# Reshaping a minibinder against a Bdellovibrio KH domain

The binder covers a largely nonpolar helical face, edged by polar side chains and loops, on a KH domain-containing protein from Bdellovibrio. All structures and binding effects here come from computation, with no laboratory measurement behind them.

Target: MNDSAIPVFKMRPLPTATSDSSREEIRSLLHTIAQNLCNDHNNIQVSYTEGDKTTVYRIEVPTDLRGRLIGANGKTINALRVLLAAVAGTHGFRAVIDLVL

Starting binder: DEDEEKKEKLKEFKLILKGLKLIRFLIIKRAIEEGKIGDKSFKNFEEKMKKVKEFLKKNMKANGISEEEIKKLEEEVEEEAEKELEE

Predicted complex (target, then binder):
Amino acid sequence: MNDSAIPVFKMRPLPTATSDSSREEIRSLLHTIAQNLCNDHNNIQVSYTEGDKTTVYRIEVPTDLRGRLIGANGKTINALRVLLAAVAGTHGFRAVIDLVL
Amino acid sequence: DEDEEKKEKLKEFKLILKGLKLIRFLIIKRAIEEGKIGDKSFKNFEEKMKKVKEFLKKNMKANGISEEEIKKLEEEVEEEAEKELEE
Repeated sequence: MNDSAIPVFKMRPLPTATSDSSREEIRSLLHTIAQNLCNDHNNIQVSYTEGDKTTVYRIEVPTDLRGRLIGANGKTINALRVLLAAVAGTHGFRAVIDLVL
Repeated sequence: DEDEEKKEKLKEFKLILKGLKLIRFLIIKRAIEEGKIGDKSFKNFEEKMKKVKEFLKKNMKANGISEEEIKKLEEEVEEEAEKELEE
């Protein structure tokens, strides 16, 4: 078995912000996205709760605007969930969306 | 074998880029429909998306992904996002 063929690159990740900074940056991103999807700048709130391995982002949306965020057959919210999970993963944590009633 | 980890990273970055493209498309579509392309909220969104994309490109390069590979990923994402938006 040859183990010499793989060069060891110590790739520096980009400076990982503190976990609080990364989570806040993602919260701000979600807030901006939700505001633009719903066309509402005053009644949408995003908060998060850190768990051991998972951060839960809660999006509070007025009932009559929820359909804009969810989209037909859930396509819009699913795209947002995929984006959030992937971005959080590059920062080393798992993130999920909870759409608060 | 030696590139297996890089292939997994390429898949992850592709998913992120696709998510960004889909969300951006939906927001642009609604901004056009509602006449809000010039609004501060839309401009703020566009600025955030630009920063996220710049961050992702730096992260990809730090992970050994070349500029040419990034362009290929963007082309693949464009094609795949168009298919998903037909629904």

Each mutant is compared with the working design, the best one so far. Residues belong to the binder unless labelled as the target's.

## The target's N-terminal loop and the N36 region

What does E8Y/A62Y do, when neither E8 in helix 1 nor A62 in helix 2 has a steady target contact?

Result: The modelled interaction gets stronger, and this becomes the working design. Y8 lies against target K10, and Y62 along target R12 to P15. The rings probably help by covering more of the loop, though their shares cannot be separated.

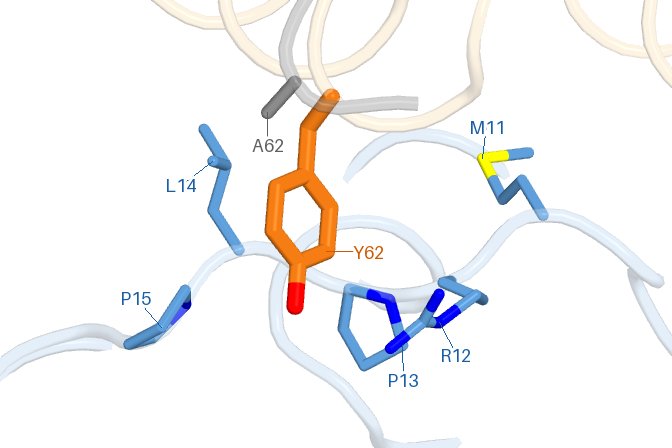
A62Y beside target M11 to P15, with the old side chain gray, the new one orange and target residues blue. In every panel, a dashed line is a polar contact in that particular model; a bond that most other predictions lack is treated as absent in the text.

How does I27V/K36R fare? I27 in helix 1 touches target I33, N36 and L37, and loop residue K36 touches target N39.

Result: It comes out ahead in the prediction, so both replacements carry forward. V27 loses target I33, while R36 hydrogen-bonds to target N36 and N39. Arginine's extra donors may help, but so may valine's smaller size.

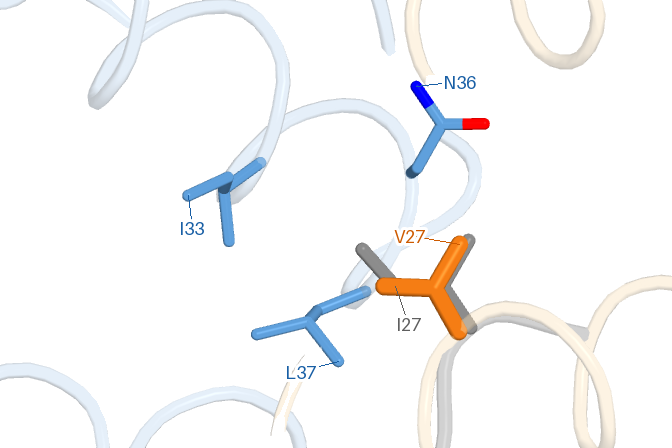
I27V with target I33, N36 and L37.

What if E5K/R36F changes the noncontacting E5 and replaces that hydrogen-bonding arginine?

Result: The prediction holds level. K5 makes no steady contact, and F36 rests on target N36 and N39. Packing may substitute for hydrogen bonds here.

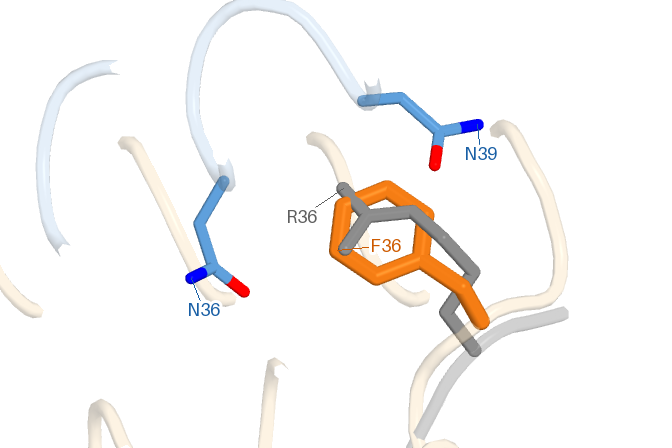
R36F with target N36 and N39.

What follows from K9W/N44T? K9 touches target M11 near the like-charged target R12, while N44 in helix 2 grazes target T32.

Result: The modelled interaction is essentially unchanged. W9 spreads over target F9, K10 and M11, and T44 stays peripheral. The wider contact brings no evident benefit.

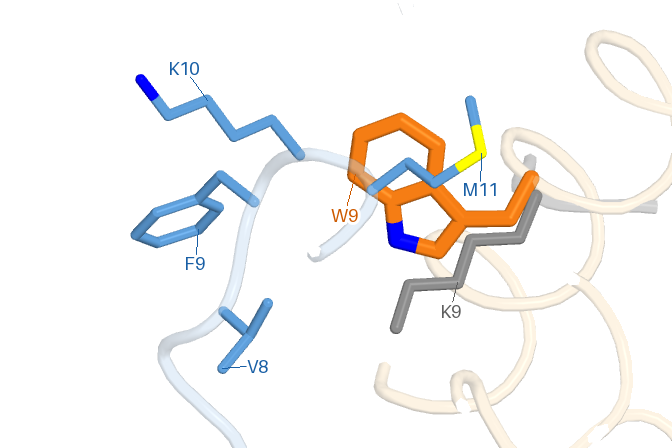
K9W with target V8 to M11.

## Around target L14, T90 and L37

Does F42L/F55Y matter? In helix 2, F42 skims target N36, and F55 sits against target L14, T90 and H91.

Result: The prediction stays about the same. L42 remains marginal, while Y55 keeps the packing and hydrogen-bonds to target H91 and the T90 backbone. These bonds may merely replace bonds to water.

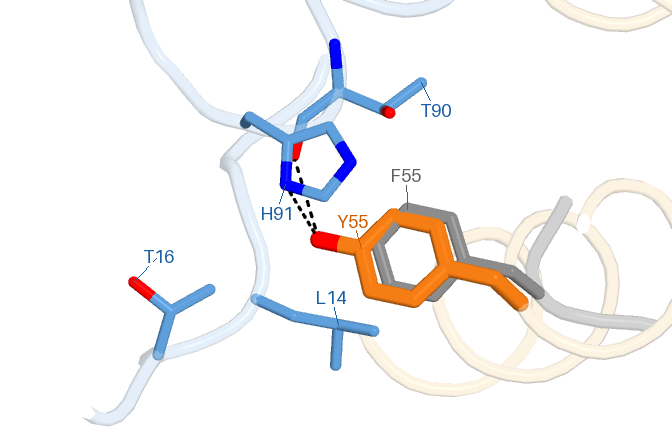
F55Y with target L14, T16, T90 and H91.

What about R30L/N59S? R30 in helix 1 packs against target L37 and R68 and hydrogen-bonds to their backbones. N59 bonds to the target R12 backbone and touches target L14 and T90.

Result: The mutant ties in the prediction. L30 keeps only target L37, and S59 keeps its packing without the bond. These backbone bonds seem dispensable, although a new bond from E34 to target N39 may compensate.

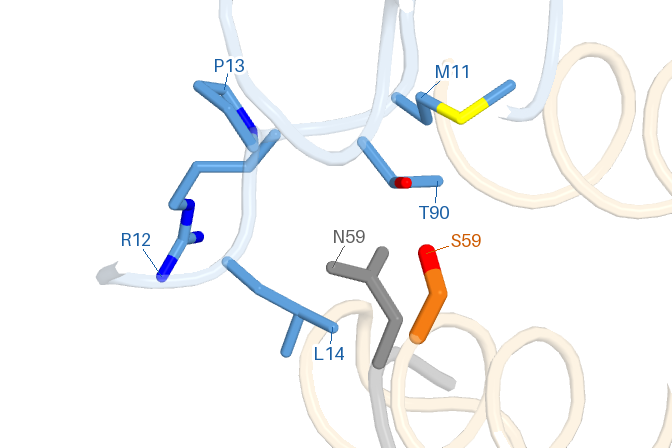
N59S with target M11 to L14 and T90.

What happens when V27I/Y62A restores two starting residues? V27 touches target N36 and L37, and Y62 covers target R12 to P15.

Result: The modelled interaction gets weaker. I27 regains target I33, but A62 has no steady contact. Uncovering the loop is a plausible cause, though the isoleucine may contribute.

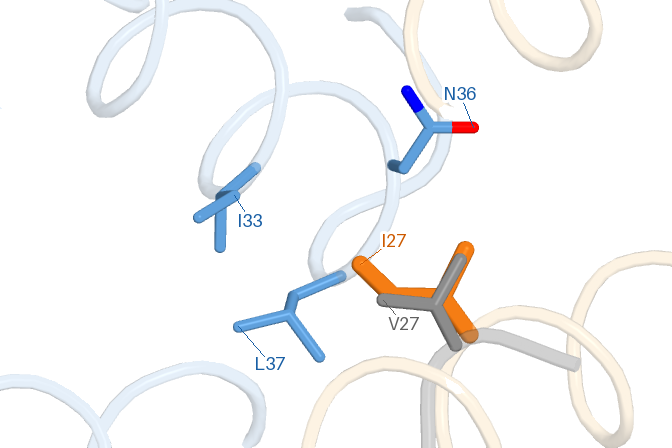
V27I with target I33, N36 and L37.

How does F55Q/N59L compare? Both old residues touch target L14 and T90, with F55 also reaching target H91 and N59 bonding to the target R12 backbone.

Result: There is little predicted difference. Q55 only brushes target L14, while L59 packs against target P13, L14 and T90. The leucine may offset the missing ring.

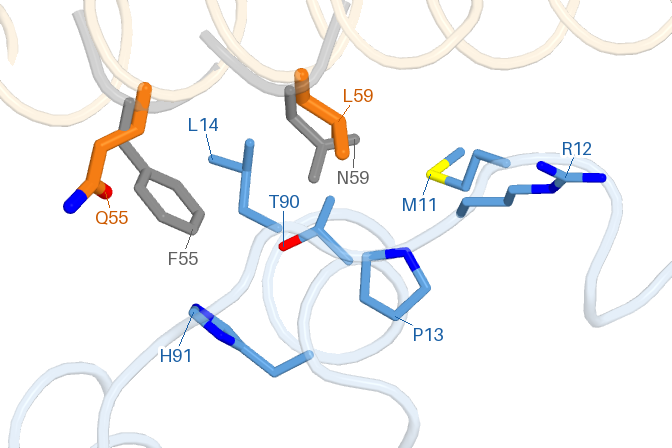
N59L and F55Q with target M11 to L14, T90 and H91.

## The target's first helix and its neighboring loops

What does K9Y/F45E do, with K9 touching target M11 and F45 in helix 2 lying over target T32, I33 and N36?

Result: It comes out behind in the prediction. Y9 touches target K10 and M11, and E45 keeps the phenylalanine's neighbors. Since position 9 accepts tryptophan, the likelier cost is a charge against nonpolar target I33.

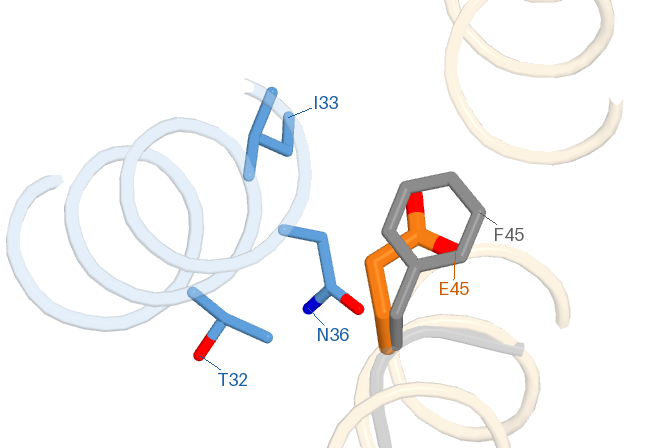
F45E with target T32, I33 and N36.

And E34Y/K48N? E34 in helix 1 touches target N39 and forms a salt bridge with target R68. K48 in helix 2 bonds to target S28 and packs against target L29 and T32.

Result: The modelled interaction weakens. Y34 hydrogen-bonds to target R68, N48 bonds only to target T32, and R36 loses its bonds to target N36. Losing the charge pair or lysine's reach could explain the decline.

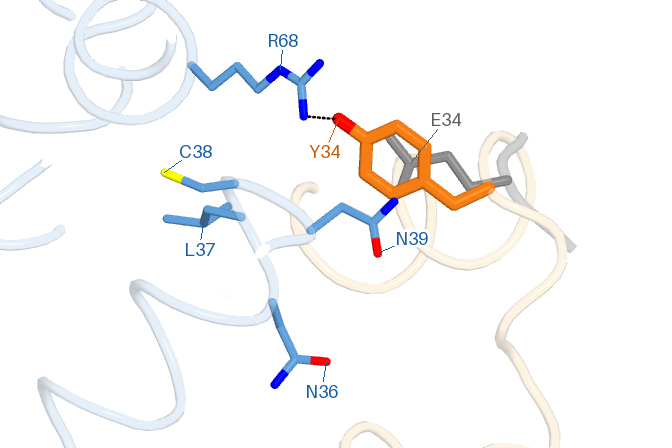
E34Y with target N36 to N39 and R68.

Does K9I/E12Q shift anything? K9 touches target M11, while E12 touches target F9 and K10 and bonds to the backbone of target K10 and M11.

Result: The prediction is much as before. I9 has no steady contact, and Q12 stays on the loop, bonded to the target K10 backbone. Neither original charge appears essential.

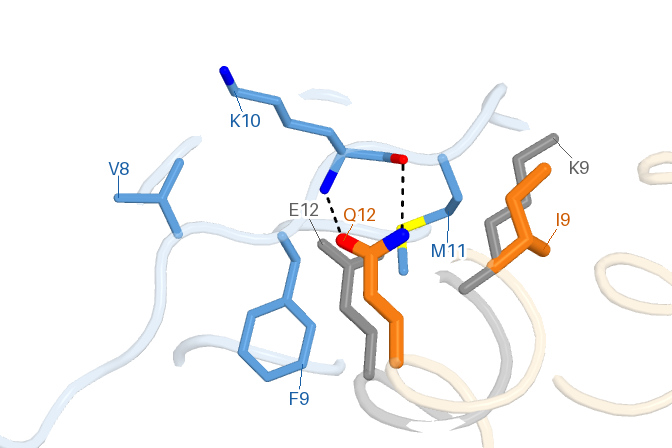
E12Q and K9I with target V8 to M11.

What comes of S41A/K83E? S41 in helix 2 bonds through its backbone to target N36, and K83 in helix 3 has no steady contact.

Result: Predicted binding is about equal. A41 keeps the bond, which needs no hydroxyl, and touches target H41. E83 also lacks a steady contact.

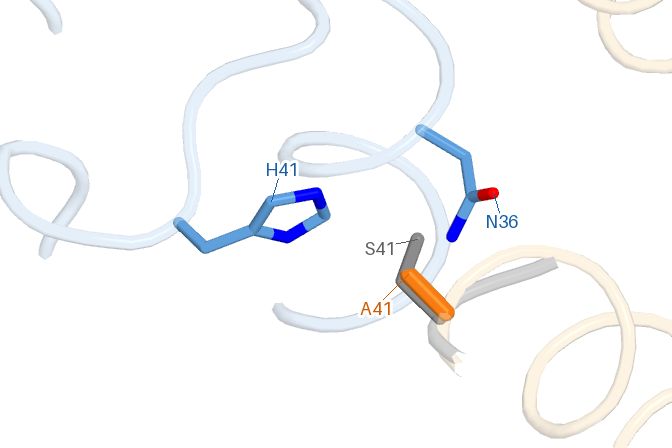
S41A with target N36 and H41.

What does K58M/Y62F change, when K58 grazes target L14 and Y62 covers target R12 to P15?

Result: The mutant draws level in the prediction. Both new residues keep the same contacts, suggesting that position 62 can do without its hydroxyl.

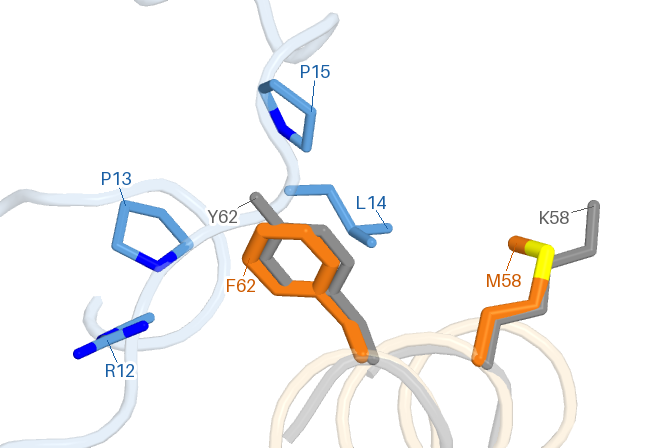
Y62F and K58M with target R12 to P15.

## The target helix from K75 to T90

How does L22F/E54A fare, given that neither L22 in helix 1 nor E54 in helix 2 steadily touches the target?

Result: The modelled interaction gets stronger, making this the working design. F22 reaches target K75 and T76, while A54 has no steady contact. The ring probably extends the packing, though an indirect effect of A54 remains possible.

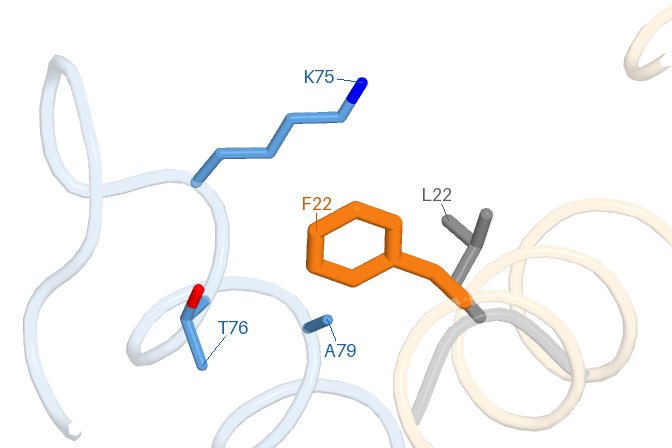
L22F with target K75, T76 and A79.

What about I23N/L56I? I23 in helix 1 packs against target A79, L80 and L83, and L56 in helix 2 against target A86 and V87.

Result: The mutant falls far behind in the prediction. N23 bonds to the target A79 backbone but loses target L80, and I56 merely skims target T90. A polar amide and a differently branched side chain may both fit this nonpolar face poorly.

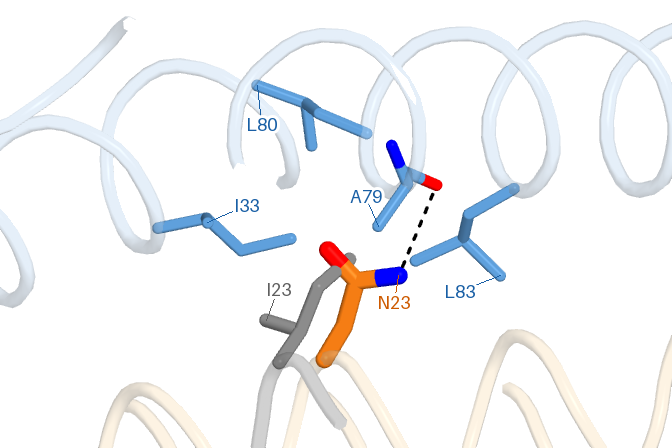
I23N with target I33, A79, L80 and L83.

What does E12S/I16R do in helix 1, where E12 now touches target F9 and I16 touches target A86?

Result: The prediction hardly moves. Both new residues touch target M11, and R16 keeps target A86, perhaps packing with its hydrocarbon stem while its charge stays exposed.

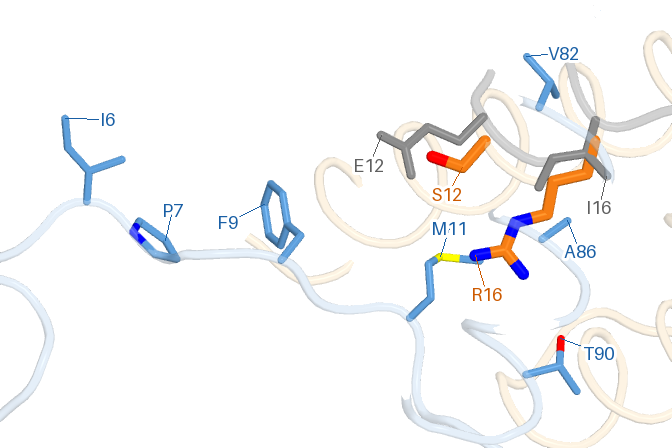
I16R and E12S with target I6, P7, F9, M11, V82, A86 and T90.

## What this target wants from a binder

The best design carries E8Y/L22F/I27V/K36R/E54A/A62Y. It comes out far ahead of the start in the prediction, with a confidently modelled interface.

Final binder: DEDEEKKYKLKEFKLILKGLKFIRFLVIKRAIEEGRIGDKSFKNFEEKMKKVKAFLKKNMKYNGISEEEIKKLEEEVEEEAEKELEE

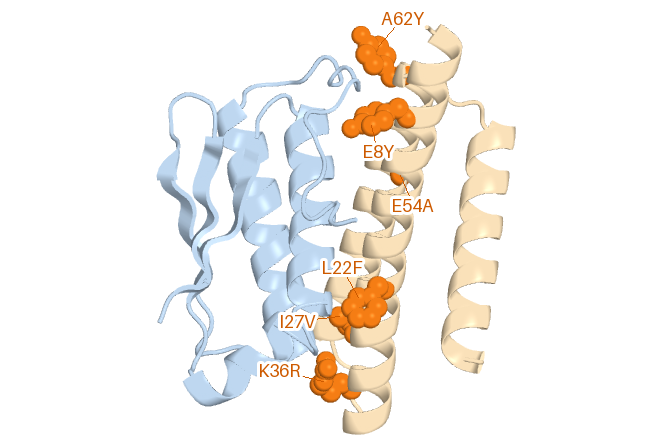
The final complex, with the target pale blue, the binder pale orange and side chains that differ from the start as orange spheres.

The predictions favor a nonpolar center: I23 against target A79, L80 and L83, L56 against target A86 and V87, and F45 over target I33. Around it they favor aromatic rings, with tyrosine or phenylalanine at 62 along target R12 to P15, F22 by target K75 and T76, and Y8 by target K10. At the polar rim, they support keeping E34 opposite target R68, the long K48 reaching target S28, and the V27/R36 pair by target N36.

Positions 9, 12, 16, 30, 36, 55 and 59 tolerate the alternatives seen in the level mutants, and added hydrogen bonds do not reliably improve the prediction. Replacements were always paired, so individual roles remain inferences. With that caution, the predictions favor avoiding polar or charged side chains at 23 and 45, isoleucine at 56, alanine at 62, and the combined loss of E34 and K48.